Interviewer: The target is a bacterial phosphoesterase, with this sequence: MKIVVMSDTHLERVTDRFESLCAAYCEGADLVIHLGDWARHSVLNFLERYPLEAVAGNMDDSGIHERLPVKKVIRVRGHRLGIIHGWGSPVGLRHRLMDEFENVEAILFGHTHQALQLVEHGIFWFNPGSVYLGRGERANSLGILNIEDRITGEIVTL

The starting minibinder is: RRRLFRRPFTSVGDFSAEERALLRRLARLDARLNRMPEGAPGWDEADDAVYAILDELGDDADDEEFYLIFREHKRQ

Modelled complex:
Amino acid sequence: MKIVVMSDTHLERVTDRFESLCAAYCEGADLVIHLGDWARHSVLNFLERYPLEAVAGNMDDSGIHERLPVKKVIRVRGHRLGIIHGWGSPVGLRHRLMDEFENVEAILFGHTHQALQLVEHGIFWFNPGSVYLGRGERANSLGILNIEDRITGEIVTL
Amino acid sequence: RRRLFRRPFTSVGDFSAEERALLRRLARLDARLNRMPEGAPGWDEADDAVYAILDELGDDADDEEFYLIFREHKRQ
Repeated sequence: MKIVVMSDTHLERVTDRFESLCAAYCEGADLVIHLGDWARHSVLNFLERYPLEAVAGNMDDSGIHERLPVKKVIRVRGHRLGIIHGWGSPVGLRHRLMDEFENVEAILFGHTHQALQLVEHGIFWFNPGSVYLGRGERANSLGILNIEDRITGEIVTL
Repeated sequence: RRRLFRRPFTSVGDFSAEERALLRRLARLDARLNRMPEGAPGWDEADDAVYAILDELGDDADDEEFYLIFREHKRQ
């Protein structure tokens, strides 16, 4: 099962560039996950053309928050994944996010605009980075998860 | 890049005055970011300052060993 994970798009509207990105990566995916900071409901409306799981981020307007939860547990091939945007200082963020979920195998998060993939405290941690606003000299990115008997991930540089 | 904080649970006496000043500033920024609404005036500047301090210390936000050292420093 192939899953496209993106976060922190920060778009005021659906652009031709974003449509092309989705055509390249989201077509044929089994699921698309957006981890928040959209920023507008028109971007959410566009992504609903794909099988979608999503959360709201800190910069999202009330229209997004009325439609999306701030955190969610999803089940994919029997695996429990926590999805959440994140908040506050980047230091200690995973320790704060750990307290938001119980009995999850993975936590997918955004907020920092910095891609991350690691296993820590028995949890698969995954941050796809930001599609357009990657931090520092690091490239913009998205993520791909493959979920079968195990969860594996890849950060795609854009 | 050389890590400045390799040992968990170091005492204050093990840090240079420069390192202690950086850690104190980081603690203040950390507390601000954890109370501020994202997007509030000053958010981006505070967030950038956190990463700049981490660069000076030779560490990053995702390092658990650094986090444990930093947490101990905040308790002091």

Designer: All the structures and binding outcomes here come from computer prediction, and none is an experimental measurement.

Interviewer: What happens with E64D and F70W in the binder's third helix?

Designer: Computed binding goes down sharply. E64 lay against the target's E120, despite their like charges, and F70 against its V91. The variant has no reliable pose. Aspartate shortens one side chain and tryptophan enlarges the other, but their effects can't be separated here.

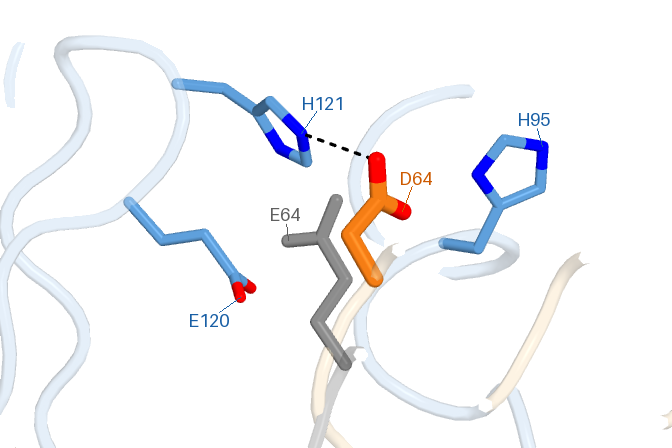
E64D beside the target's H95, E120 and H121, with the old side chain gray, the new one orange and target residues blue. The close-ups each come from a single predicted structure, whose polar contacts are dashed; some don't hold up in repeat predictions, and the text doesn't count them.

Interviewer: Back on the starting design, what about N34W with Y51Q?

Designer: The calculation strongly disfavors them. N34, in the first helix, hydrogen-bonded to the backbone of the target's S89, while Y51, in the second, rested on target residues P90 and R135. No dependable pose remains. Losing either the small amide or the broad ring could be responsible.

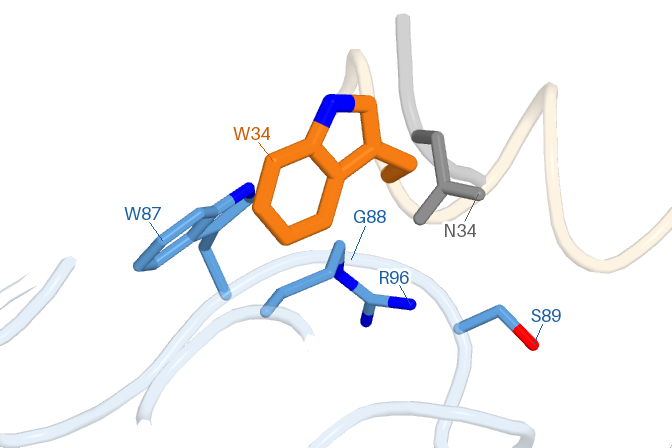
N34W laid onto the earlier pose, near the target's W87, G88, S89 and R96.

Interviewer: And E64H alone?

Designer: It is disfavored by the calculation. Histidine touches the target's H95 and H121 instead of E120, removing the pairing of like charges. Elsewhere, the binder's A61 gains a backbone hydrogen bond to the target's G92, but V50 and D62 lose their packing against target residues P90 and L116. Those losses may outweigh the electrostatic relief.

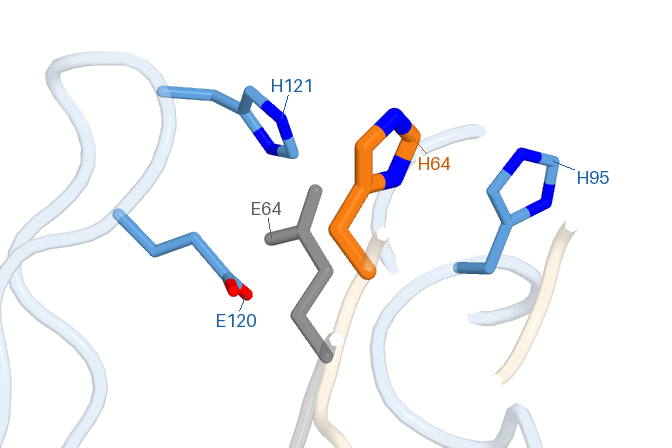
E64H with the target's H95, E120 and H121.

Interviewer: How does the binder fare with D30R and G39R?

Designer: Computed binding falls a long way, and the binder can't be placed with confidence. D30, in the first helix, nestled against the target's S89 and hydrogen-bonded to it, whereas the loop residue G39 only grazed the target's M59. A long, positive arginine might disrupt that bond, or replacing glycine might strain the loop.

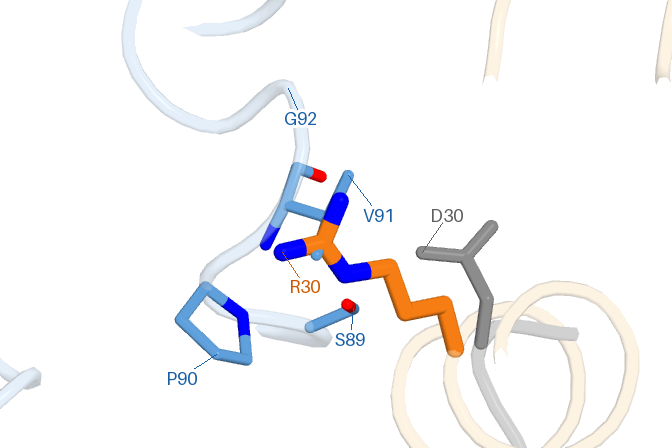
D30R overlaid on the earlier pose, with the target's S89, P90, V91 and G92.

Interviewer: What does L33V do in the first helix?

Designer: Computed binding goes down. Valine touches the target's S89, as leucine did, but other contacts rearrange. The binder's Y51 and L54 gain packing, while W43 loses the target's G88 and A61 loses its P90 and V91. The shorter, branched side chain may change how the helices settle.

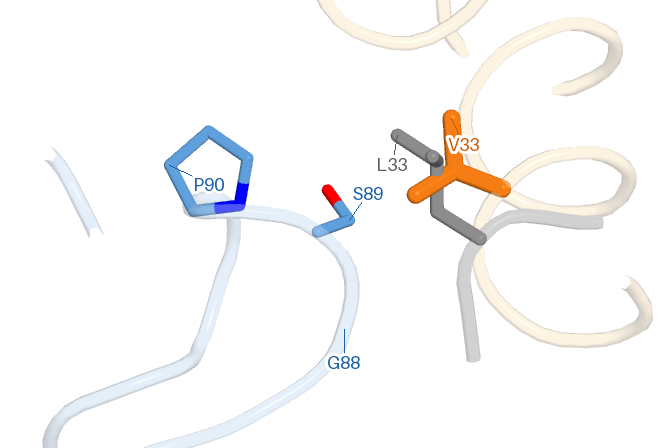
L33V next to the target's G88, S89 and P90.

Interviewer: Suppose the swaps are R32A and V50I.

Designer: The calculation disfavors that variant. Position 32, in the first helix, has no lasting target contact with either residue. At position 50, in the second, isoleucine sits on the target's P90 just as valine did. The contacts don't explain the drop.

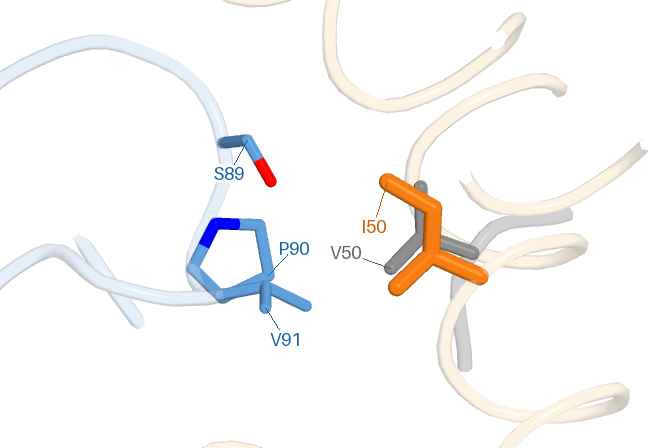
V50I with the target's S89, P90 and V91.

Interviewer: What about L54W, further along the second helix?

Designer: It is heavily disfavored by the calculation. Leucine only brushed the target's V91, and with tryptophan no trustworthy pose emerges. A light contact need not mean spare room: the large rings may crowd the target or the binder's own helices.

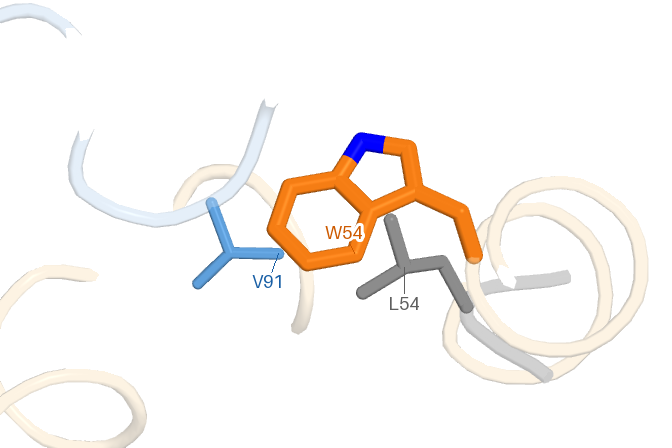
L54W placed on the earlier pose, beside the target's V91.

Interviewer: And L33V combined with Y51I?

Designer: Computed binding drops steeply, leaving no reliable pose. L33 had met the target's S89, and Y51 its P90 and R135. L33V alone was milder, so Y51I seems to add damage. Isoleucine probably can't replace a flat ring that lies against both proline and arginine.

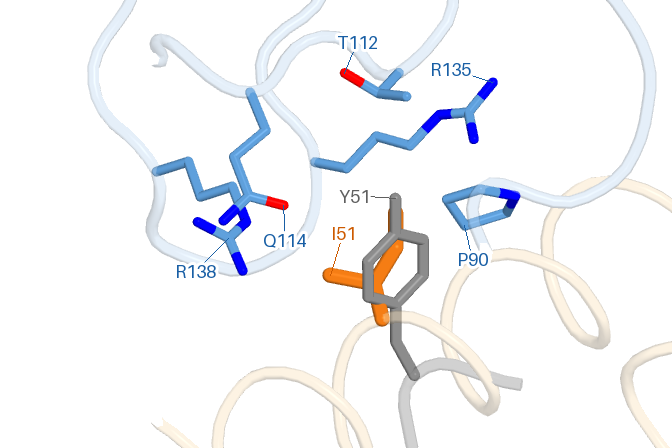
Y51I among the target's P90, T112, Q114, R135 and R138.

Interviewer: How about E38R in the loop, with W43F in the second helix?

Designer: Computed binding goes up, and this variant becomes the current lead. E38 sat near the target's D37, another negative charge. Arginine removes that pairing and still hydrogen-bonds to the target's N58, though it gives up contacts with M59 and H111 there. Phenylalanine keeps tryptophan's packing on the target's G88 and H111. Charge relief is a plausible reason, but neither swap is isolated.

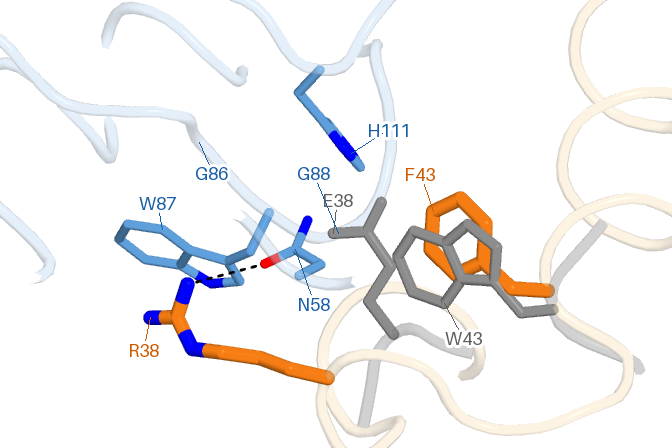
E38R and W43F near the target's N58, G86, W87, G88 and H111, with the old binder laid onto the new pose.

Interviewer: With those two carried forward, what does L54P do?

Designer: The calculation disfavors it by a wide margin, and the pose becomes uncertain. Leucine's contact with the target's V91 was slight, but proline lacks the backbone hydrogen a helix needs. With tryptophan also faring badly, I infer that this position helps maintain the binder's shape.

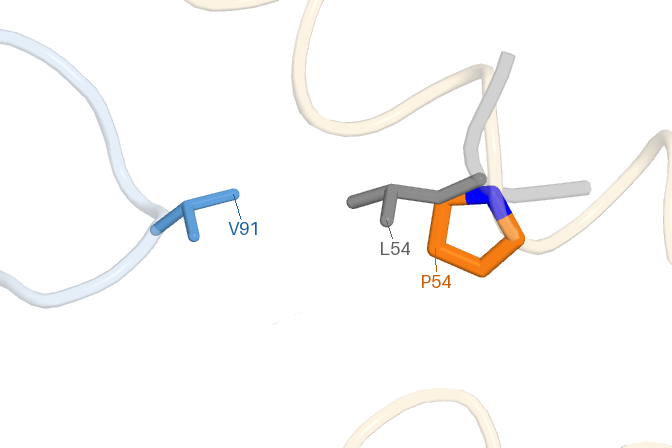
L54P superimposed on the earlier pose, near the target's V91.

Interviewer: What comes of D62Y, in the loop before the third helix?

Designer: It is favored by the calculation and joins the current lead. Aspartate formed a salt bridge with the target's R94 and touched its L116. Tyrosine gives up the bridge but keeps a backbone hydrogen bond to R94. It packs against the target's F109, T112, Q114 and L116, and hydrogen-bonds to T112, N127 and the Q114 backbone. A ring with a polar tip seems to suit this partly oily, partly polar patch. The binder's E64 also gains contact with the target's H95.

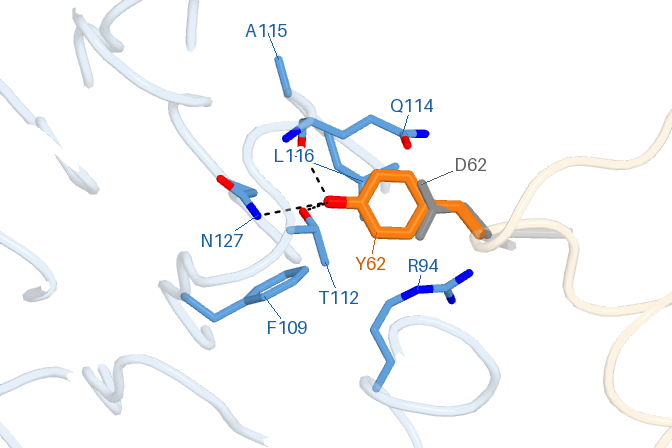
D62Y amid the target's R94, F109, T112, Q114, A115, L116 and N127.

Interviewer: From there, what about D48S with E64L?

Designer: Computed binding goes down a great deal. D48, in the second helix, had a salt bridge to the target's R135, which serine scarcely reaches. E64 hydrogen-bonded to the target's H95, while leucine only skims R94, H95 and E120 on the target. Two polar interactions vanish together, and either loss could matter.

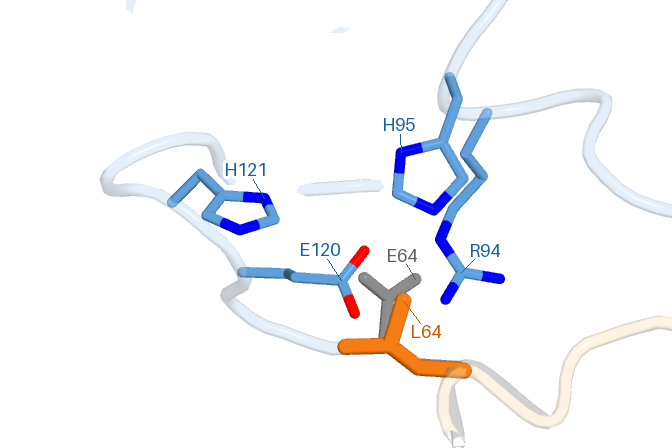
E64L with the target's R94, H95, E120 and H121.

Interviewer: And F43L with R71P?

Designer: That pair is strongly disfavored by the calculation, with no dependable pose. F43 laid its ring against the target's G88 and H111, and leucine offers no such flat face. R71 had no persistent target contact, but proline could distort the third helix, so the ring's loss may not be the cause.

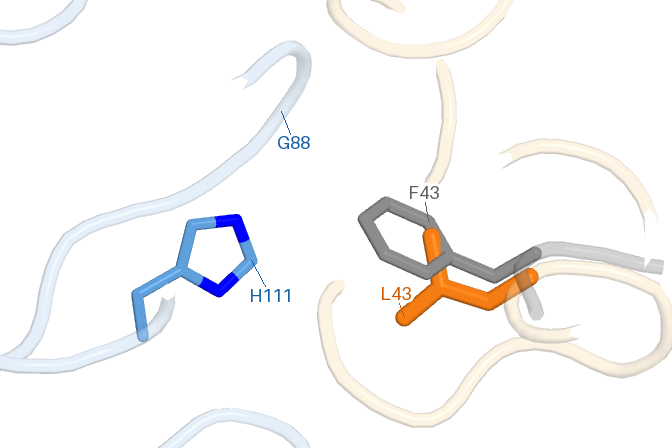
F43L laid onto the earlier pose, by the target's G88 and H111.

Interviewer: What happens with A61S in the loop and F66M in the third helix?

Designer: Computed binding falls sharply, and the binder shifts. A61 rested on the target's P90 and F66 lightly met its V91, but neither replacement holds a steady contact. The binder's Y62 also loses its hydrogen bond to the target's R94 and its packing on F109. One or both original nonpolar residues may help position that tyrosine.

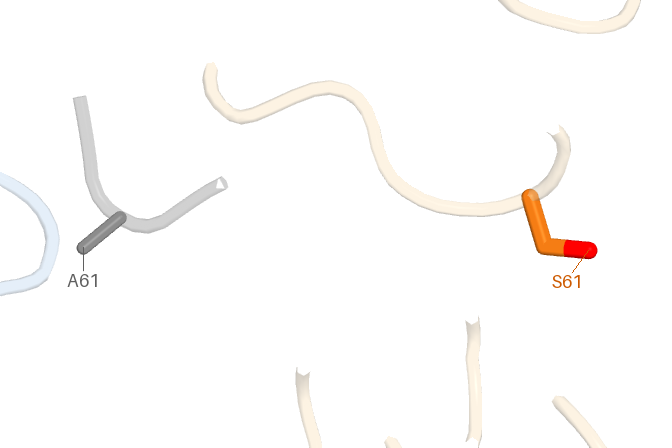
A61S with the old binder laid onto the new pose, and no target residue near enough to draw.

Interviewer: How do the neighboring loop swaps Y62L and D63A fare?

Designer: The calculation strongly disfavors them and finds no convincing pose. Leucine can't make tyrosine's side-chain hydrogen bonds or match its reach across the target's F109, T112, Q114 and L116. D63 hardly touched the target's R94, so I suspect Y62L, although D63A could alter the loop.

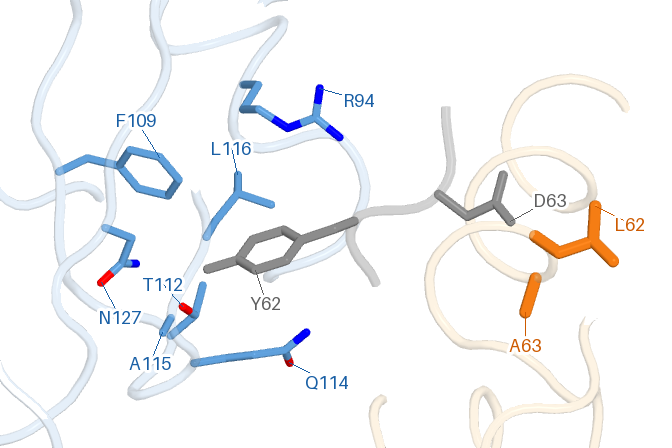
Y62L and D63A overlaid on the earlier pose, with the target's R94, F109, T112, Q114, A115, L116 and N127.

Interviewer: What does E64D do by itself in the current lead?

Designer: Computed binding plunges, and no reliable pose survives. Glutamate packed against the target's H95 and E120 and hydrogen-bonded to H95. Aspartate has the same charge but is one carbon shorter and less suited to helices. Given the histidine and leucine variants, both reach and polar chemistry may matter here.

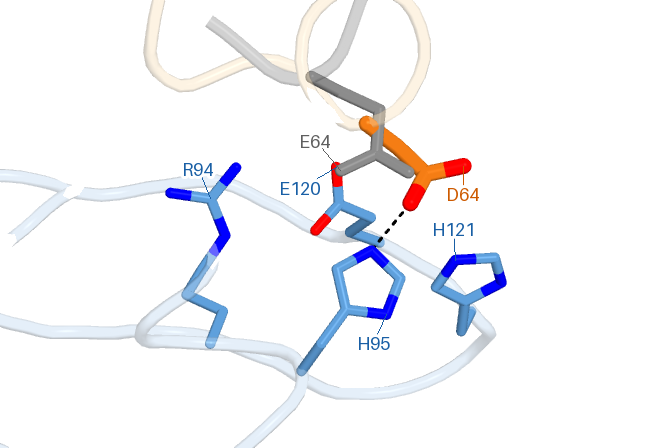
E64D near the target's R94, H95, E120 and H121.

Interviewer: And D59Y in the loop with F70L in the third helix?

Designer: Computed binding goes up, so both enter the current lead. The binder's position 59 makes no steady target contact before or after. L70 rests on the target's V91, as phenylalanine did. The binder's F66 now packs there too, and E64 stops pressing on the target's E120, though it remains close. The smaller leucine may let the helix settle better, but D59Y could also contribute.

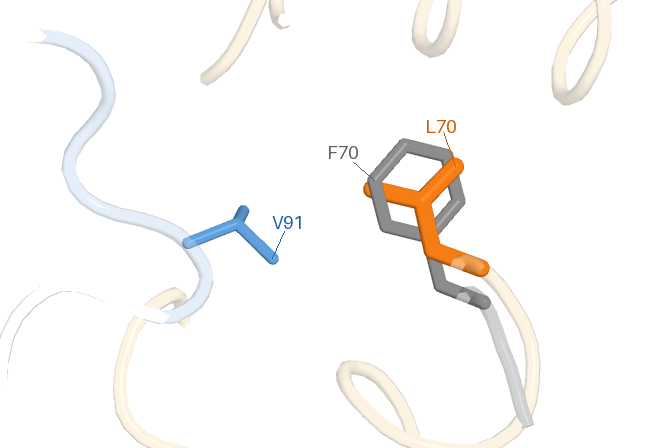
F70L beside the target's V91.

Interviewer: Which design comes out best overall?

Designer: The one carrying E38R, W43F, D59Y, D62Y and F70L, which has a confidently predicted interface and far better computed binding than the start: RRRLFRRPFTSVGDFSAEERALLRRLARLDARLNRMPRGAPGFDEADDAVYAILDELGYDAYDEEFYLILREHKRQ

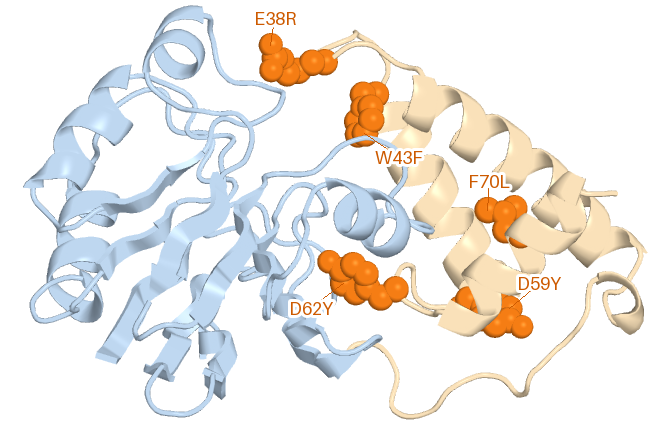
The final complex, with the target pale blue, the binder pale orange and the changed side chains as orange spheres.

Interviewer: So what does this target want from a binder?

Designer: The predictions favor nonpolar cover for the target's loop from G88 to G92, supplied by the binder's L33, F43, V50, Y51, L54, A61, F66, Y67 and L70. Rings appear useful at 43 and 51, and leucine fits at 33, 54 and 70. The clearest single gain is tyrosine at 62, combining packing and hydrogen bonds between the target's F109, T112, Q114, L116 and N127.

Around these, the preferred design keeps polar partners: D30 and N34 for the target's S89, acidic D47 and D48 for its R135, and glutamate at 64 for its H95. It has arginine at 38, where glutamate sat near the target's D37. Evidence for many of these choices comes from paired swaps or contacts alone.

The predictions argue against shortening 33 or 64, histidine at 64, tryptophan or proline at 54, and probably losing the ring at 51 or 62. For this target, they suggest that preserving fit matters more than removing every pairing of like charges.